Interviewer: Which surface of the target does this binder cover?

Designer: A patch of strands and neighboring loops on a MerR-like DNA binding protein from Micromonosporaceae. The binder is a helical miniprotein of 86 residues. Every structure and binding verdict here is computed, not measured.

Interviewer: The target sequence is: MITNPVTGEEWGTAFEIAAALGADITPKMIRNWATRDGLPAARLTGPGRGAVYYPLPAAEEIEQRKRSSRRGRPRTVRAA

The starting binder is: SERERRRREAIRIVELMAAALRRKSGASPEKVEAVRQRLIERVESEPTTALSALFMIFARAVQEHVPSVPAAKVKEILLEVAREVQ

Modelled complex:
């Protein structure tokens, strides 16, 4: 994880972001969110060819939005 | 086209970043150009539209090409650019 110098937000690779959000979140989902849901992405240089980084707070917001949009669940929301 | 318009806007932001780096850091023209070129390459090769992504790329490019510029100065430069973009 690295810090955005302007916002103070942490940025991580798809693997790091998925790990931070939970066991049910995969790196592929994170990459798809960048493609489909407007999750910002930046390829940063470093050892080797570098890696793509994503902002953790924006990923959290997208995850919360997707959990709140529970299609195909006709029953009442379960407590917890 | 909308894609070309977004590309030009990103390049304009890169130009603002380079100008601010030159004015506020005292970095040599050659080092400023190295940072600018890194950002142009990234804009041209990657589909990034978010300003926050350009901030990350700029900070890394300055760290790489102008390591004498402290993080506080990088933040100062980027805050000025953010105000000008709005």
């Amino acid at each position: 994880m690295i810090t955005n110098p302007v916002t103070g937000e942490e940025w991580g690779t798809a693997f790091e972001i998925a790990a931070a959000l939970g066991a049910d979140i995969t790196p592929k989902m994170i990459r798809n969110w960048a493609t489909r849901d407007g999750l910002p992405a930046a390829r940063l240089t470093g050892p080797g060819r570098g890696a793509v980084y994503y902002p953790l707070p924006a990923a959290e917001e997208i995850e919360q939005r997707k959990r709140s949009s529970r299609r195909g669940r006709p029953r009442t929301v379960r407590a917890a | 086209s909308e894609r070309e318009r977004r590309r030009r806007e990103a390049i304009r932001i890169v130009e603002l970043m380079a100008a601010a780096l030159r004015r506020k850091s005292g970095a040599s023209p050659e080092k400023v150009e190295a940072v600018r070129q890194r950002l142009i390459e990234r804009v041209e090769s990657e589909p990034t539209t978010a300003l926050s992504a350009l901030f990350m790329i700029f900070a890394r490019a300055v760290q790489e090409h102008v390591p004498s510029v402290p993080a506080a100065k990088v933040k100062e430069i980027l805050l000025e650019v953010a105000r000008e973009v709005q």

What does M56R do?

Designer: Binder Met56, on helix 3, nestles among target Ile2, Thr3, Asn4, Trp11 and Leu44. Arginine brings a large predicted loss. The model finds no reliable placement, probably because a charge suits this mostly nonpolar patch poorly.

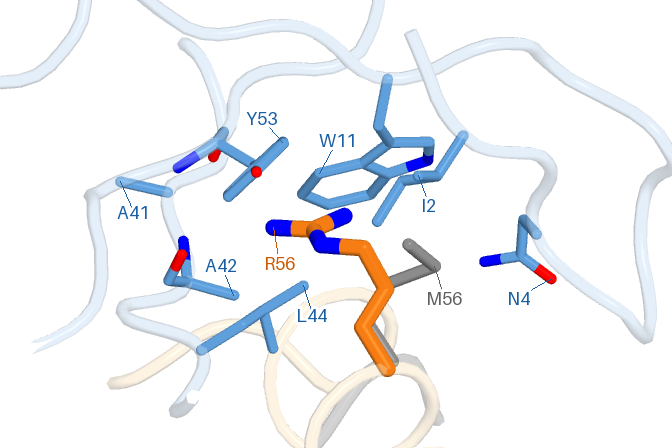
M56R is overlaid on the baseline pose near target Ile2, Trp11 and Leu44, with the old side chain gray, the new one orange and target residues blue. In every panel, a dashed line is a polar contact in that particular model; the discussion ignores those that don't recur across predictions.

Interviewer: And E46T?

Designer: Binder Glu46, on helix 2, has no persistent target contact. The mutant scores far below the baseline. Its position is uncertain, and the contacts do not explain the loss.

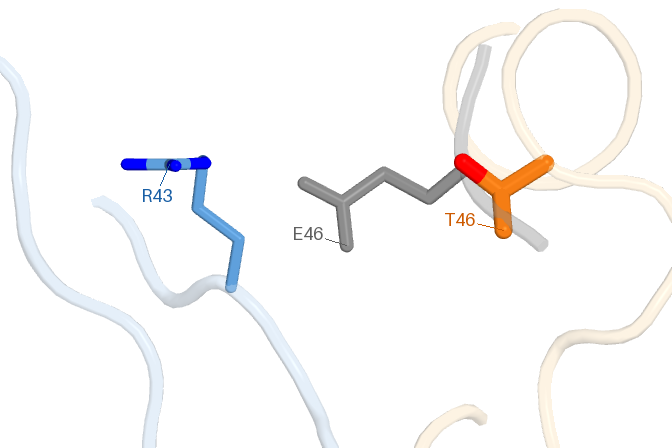
E46T is overlaid on the baseline pose near target Arg43.

Interviewer: What about I57W?

Designer: Binder Ile57, on helix 3, rests against target Ala42. Tryptophan is computed to be strongly unfavorable. No dependable complex emerges, perhaps because the rings are too bulky to lie against that strand.

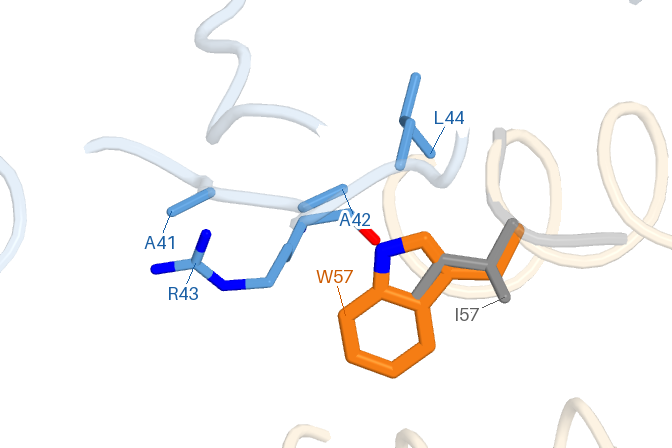
I57W is overlaid on the baseline pose beside target Ala42 and Leu44.

Interviewer: How do A53G and M56G fare together?

Designer: Binder Ala53, on helix 3, touches target Ala42, while Met56 fills the patch around target Trp11. This mutant is far less likely to bind, by the model, and has no clear docking position. Glycines may remove packing and loosen the helix, but their effects cannot be separated.

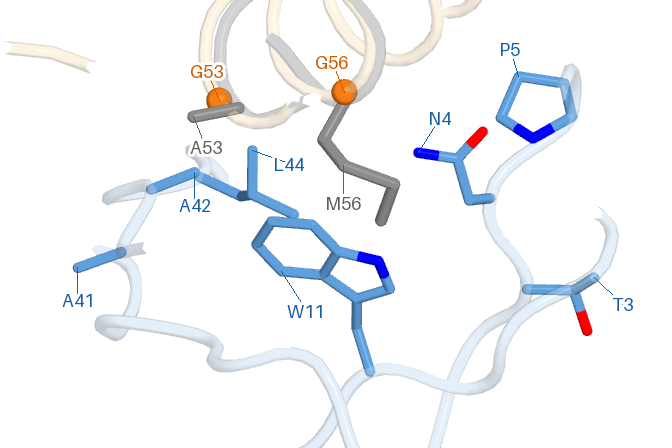
A53G and M56G are overlaid on the baseline pose near target Trp11, Ala42 and Leu44.

Interviewer: What happens with L79Y?

Designer: Binder Leu79, on helix 4, grazes target Val6. Tyrosine is predicted to destabilize the complex greatly. The arrangement becomes uncertain; crowding is possible, though such a light contact explains little.

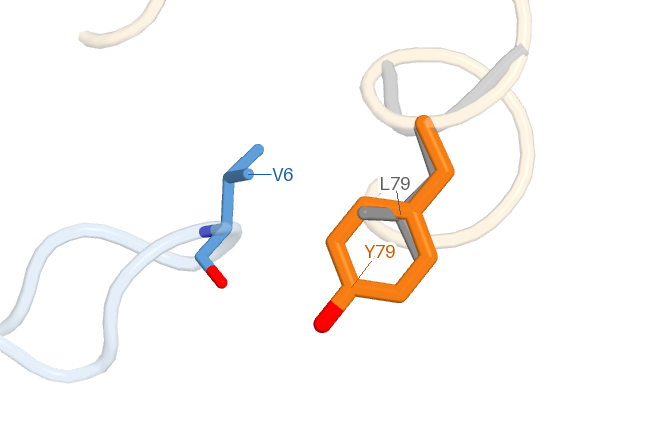
L79Y is overlaid on the baseline pose beside target Val6.

Interviewer: And R38E with T48E?

Designer: Binder Arg38, on helix 2, hydrogen-bonds to target Thr45; binder Thr48, in a loop, has no regular partner. The pair gives a large predicted loss, with no trustworthy pose. Added negative charge may matter, but neither substitution is isolated.

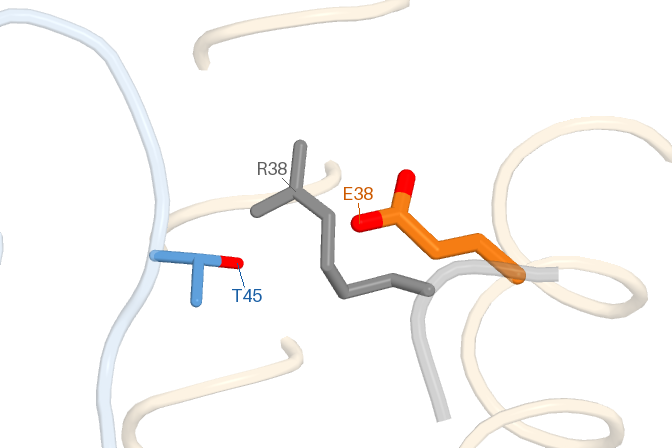
R38E is shown near target Thr45.

Interviewer: What about F55L?

Designer: Binder Phe55, on helix 3, leans on target Val6. Leucine scores far below the baseline. The model cannot place this mutant reliably, and the shorter, branched side chain may fit that loop poorly.

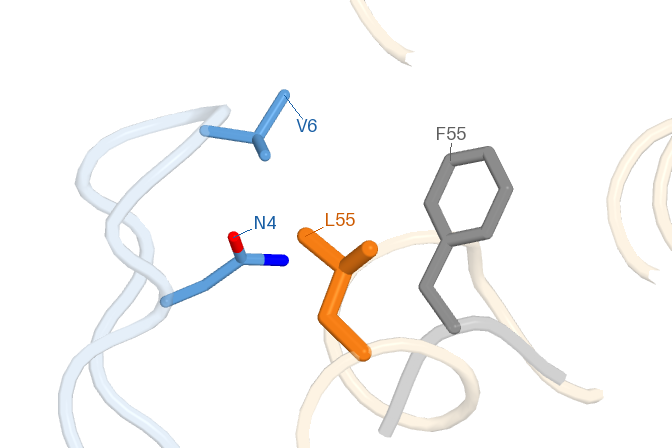
F55L is shown beside target Asn4 and Val6.

Interviewer: And F55L combined with R60I?

Designer: Alongside the Phe55 contact, binder Arg60 on helix 3 lies against target Leu44 and hydrogen-bonds to the target's Thr45 backbone. The combination is computed to be very unfavorable, and its placement is unresolved. Isoleucine's side chain cannot make that bond, but F55L alone could account for the loss.

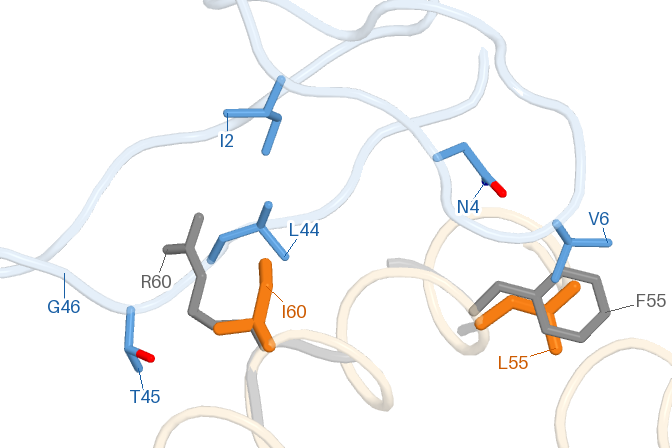
F55L and R60I are overlaid on the baseline pose near target Val6, Leu44 and Thr45.

Interviewer: What does R60D do?

Designer: It replaces the same arginine facing target Leu44 and Thr45. The result is a large predicted gain, and this mutant becomes the baseline. Binder Asp60 keeps both contacts and adds another hydrogen bond to Thr45. A short hydrogen-bond acceptor seems well matched to this loop's backbone and hydroxyl group.

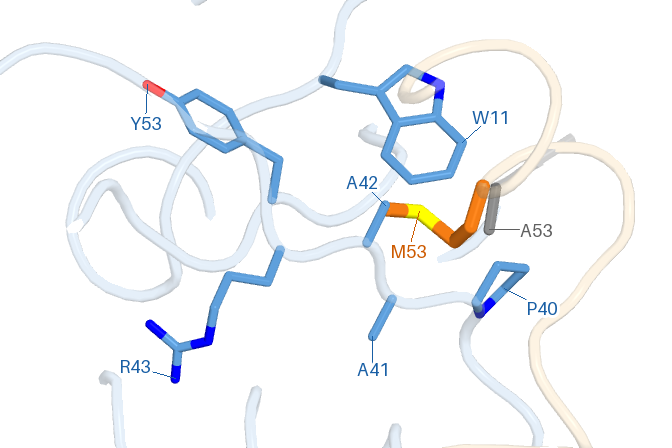
A53M, a separate substitution, is overlaid on the earlier pose near target Trp11 and Ala42.

Interviewer: And that substitution, A53M, which precedes R60D in the series?

Designer: In the starting binder, Ala53 sits against target Ala42. Methionine scores far below that design and is not carried forward. It yields no reliable pose, suggesting little room for a long side chain.

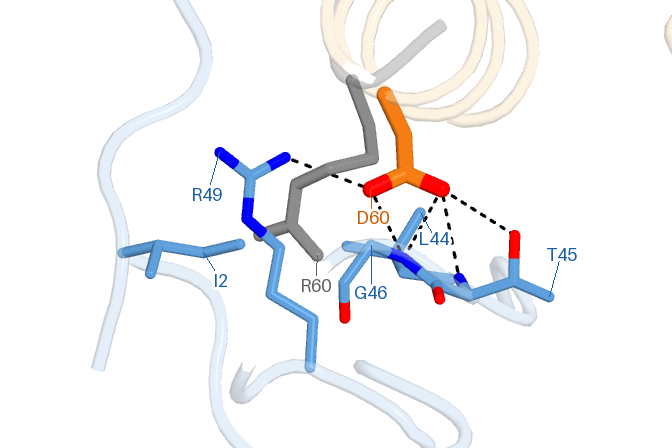
R60D is shown with target Leu44, Thr45 and Arg49.

Interviewer: From the Asp60 baseline, what about D60A with L78Y?

Designer: Binder Asp60 holds target Leu44 and Thr45, and binder Leu78, on helix 4, meets target Val6. The pair is predicted to destabilize the complex severely. No convincing pose remains. Losing the aspartate's hydrogen bonds is a plausible cause, though tyrosine's bulk may contribute.

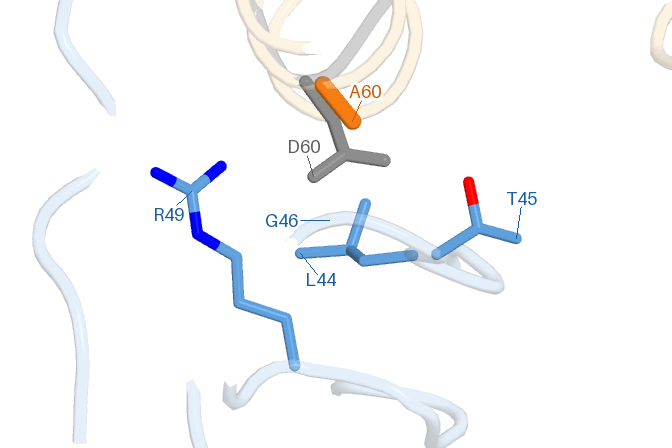
D60A is overlaid on the baseline pose near target Leu44 and Thr45.

Interviewer: How does F55Q fare?

Designer: Binder Phe55 still rests on target Val6. Glutamine is computed to be favorable and joins the baseline. It keeps that packing and adds a hydrogen bond to target Asn4. Its amide offers something leucine cannot, which may explain the difference, although the leucine mutants also lack Asp60.

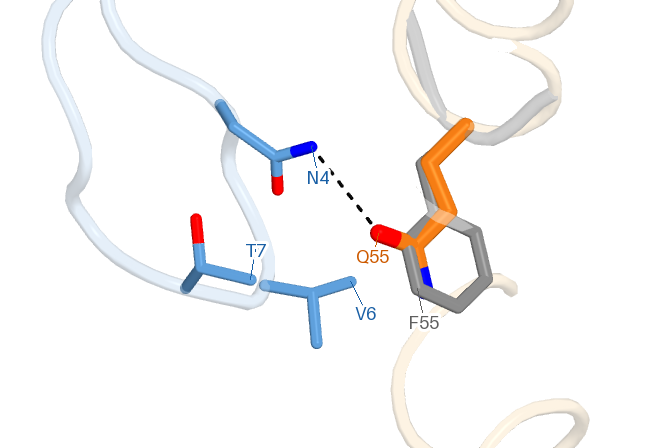
F55Q is shown with target Asn4, Val6 and Thr7.

Interviewer: And R42E with S52F?

Designer: Binder Arg42, on helix 2, hydrogen-bonds to the backbone of target Ala41. Binder Ser52, on helix 3, touches target Trp11 and bonds through its own backbone to target Asn4. The mutant is much less likely to bind, by the model, and its docking is uncertain. Phenylalanine may crowd this close approach, but the charge reversal could also matter.

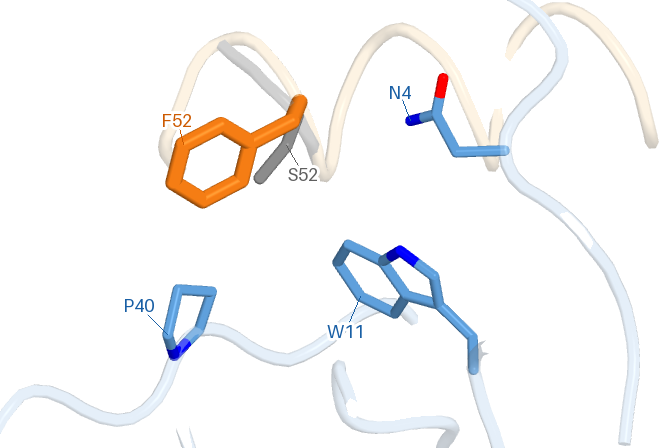
S52F is shown near target Asn4, Trp11 and Pro40.

Interviewer: What about R38F with A53Y?

Designer: In this baseline, binder Arg38 bonds to the backbone of target Arg43, and binder Ala53 brushes target Trp11, Ala41 and Ala42. The predicted loss is large. Binder Tyr53 presses against all three, while Phe38 has no lasting contact. Binder Arg42 shifts its bond to target Arg43's backbone, and binder Ala50 and Ser52 lose their packing with target Pro40 and Trp11. Tyrosine may wedge the surfaces apart, though either substitution could be responsible.

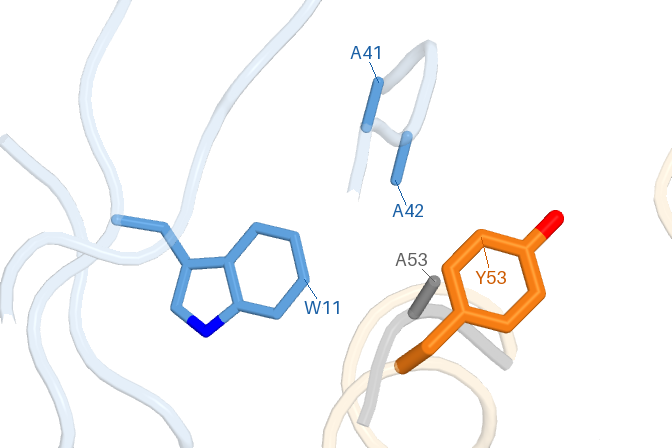
A53Y is shown against target Trp11, Ala41 and Ala42.

Interviewer: What happens with R42Q and E64H?

Designer: Binder Arg42 bonds to target Ala41's backbone, and binder Glu64, on helix 3, now only skims target Thr45. The mutant scores above the baseline, so both substitutions carry forward. Gln42 makes no consistent contact and His64 remains marginal, leaving the gain unexplained by contacts.

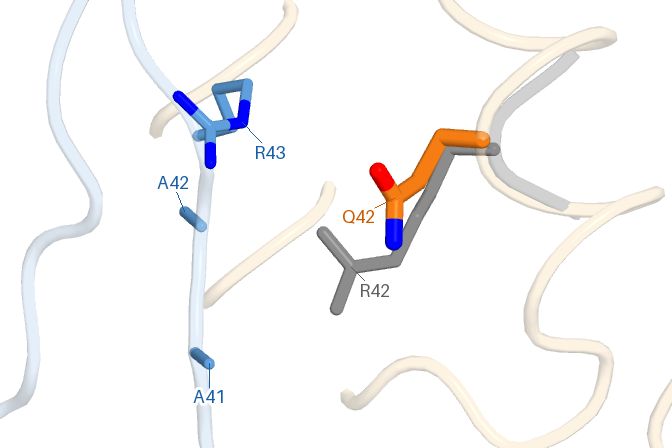
R42Q is shown near target Ala41, Ala42 and Arg43.

Interviewer: And Q42A with P47G?

Designer: Neither binder Gln42 nor the binder's loop residue Pro47 steadily touches the target. The pair is predicted to stabilize the complex and becomes the baseline. The new residues make no lasting contact either, but binder Glu46 now meets target Arg43, while binder Lys75 leaves target Pro5. The effect may be indirect, perhaps through an adjustment of the loop.

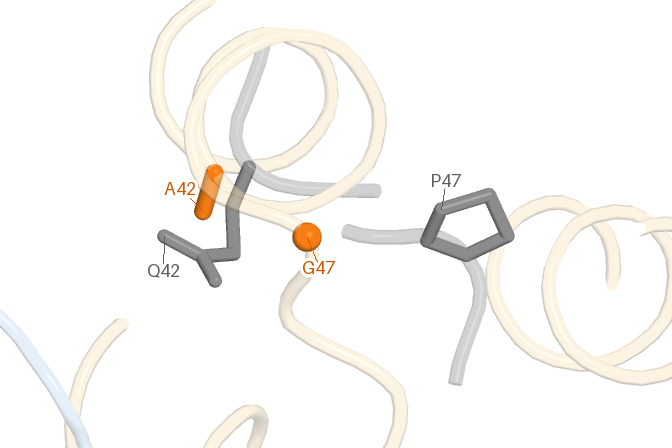
Q42A and P47G are shown, with no target residue close enough to draw.

Interviewer: How about R38Q with L79E?

Designer: Binder Arg38 bonds to target Arg43's backbone, and binder Leu79 just reaches target Val6. The mutant scores about level with the baseline, which stays. Gln38 only brushes target Thr45, and Glu79 grazes Val6. Elsewhere, binder Glu46 forms a salt bridge with target Arg43, binder His64 bonds to target Thr45, and binder Lys75 regains target Pro5. These may offset the lost bond.

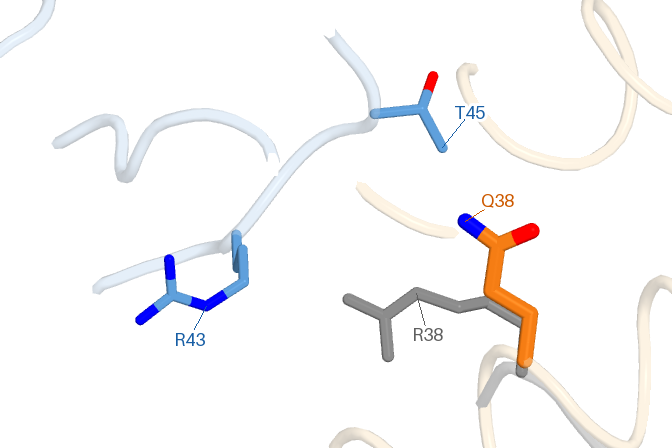
R38Q is shown near target Arg43 and Thr45.

Interviewer: And E46F with M56L?

Designer: Binder Glu46 lies against target Arg43, and binder Met56 occupies its patch around target Trp11. The pair is computed to be unfavorable. Phe46 keeps the Arg43 contact, but Leu56 misses target Thr3, and binder Ser52 loses Trp11. Leucine may fill the patch less well than flexible methionine, although removing the glutamate's charge could also count.

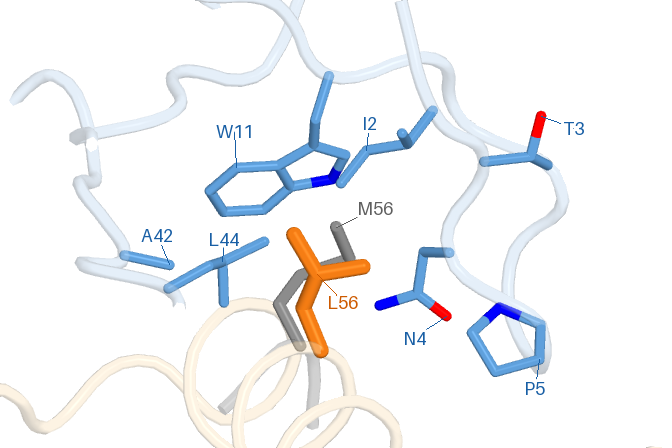
M56L is shown among target Ile2, Thr3, Asn4, Trp11 and Leu44.

Interviewer: Which design comes out best overall?

Designer: The one carrying R42A, P47G, F55Q, R60D and E64H relative to the start. It scores far above the starting binder, with a confidently predicted interface. Its sequence is: SERERRRREAIRIVELMAAALRRKSGASPEKVEAVRQRLIEAVESEGTTALSALQMIFADAVQHHVPSVPAAKVKEILLEVAREVQ

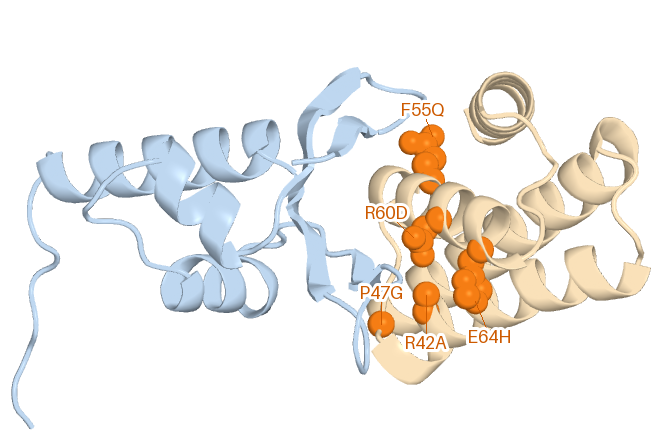
The final complex shows the target in pale blue and the binder in pale orange, with side chains that differ from the start as orange spheres.

Interviewer: What does this target want from a binder?

Designer: The predictions favor an interface carried by helix 3, with a nonpolar center and hydrogen bonds on either side. Binder Met56 fills the patch around target Trp11 and Leu44, Asp60 bonds to target Thr45, and Gln55 bonds to target Asn4 while covering Val6. Small residues appear to suit binder positions 52 and 53, and isoleucine suits 57. Binder Ala50 and Leu78 add packing against target Pro40 and Val6, while binder Arg38 and Glu46 meet target Arg43, though Arg38 seems replaceable in at least one combination.

The predictions argue against arginine at binder position 56, leucine at 55, threonine at 46, and extra bulk at 53, 57 or 79.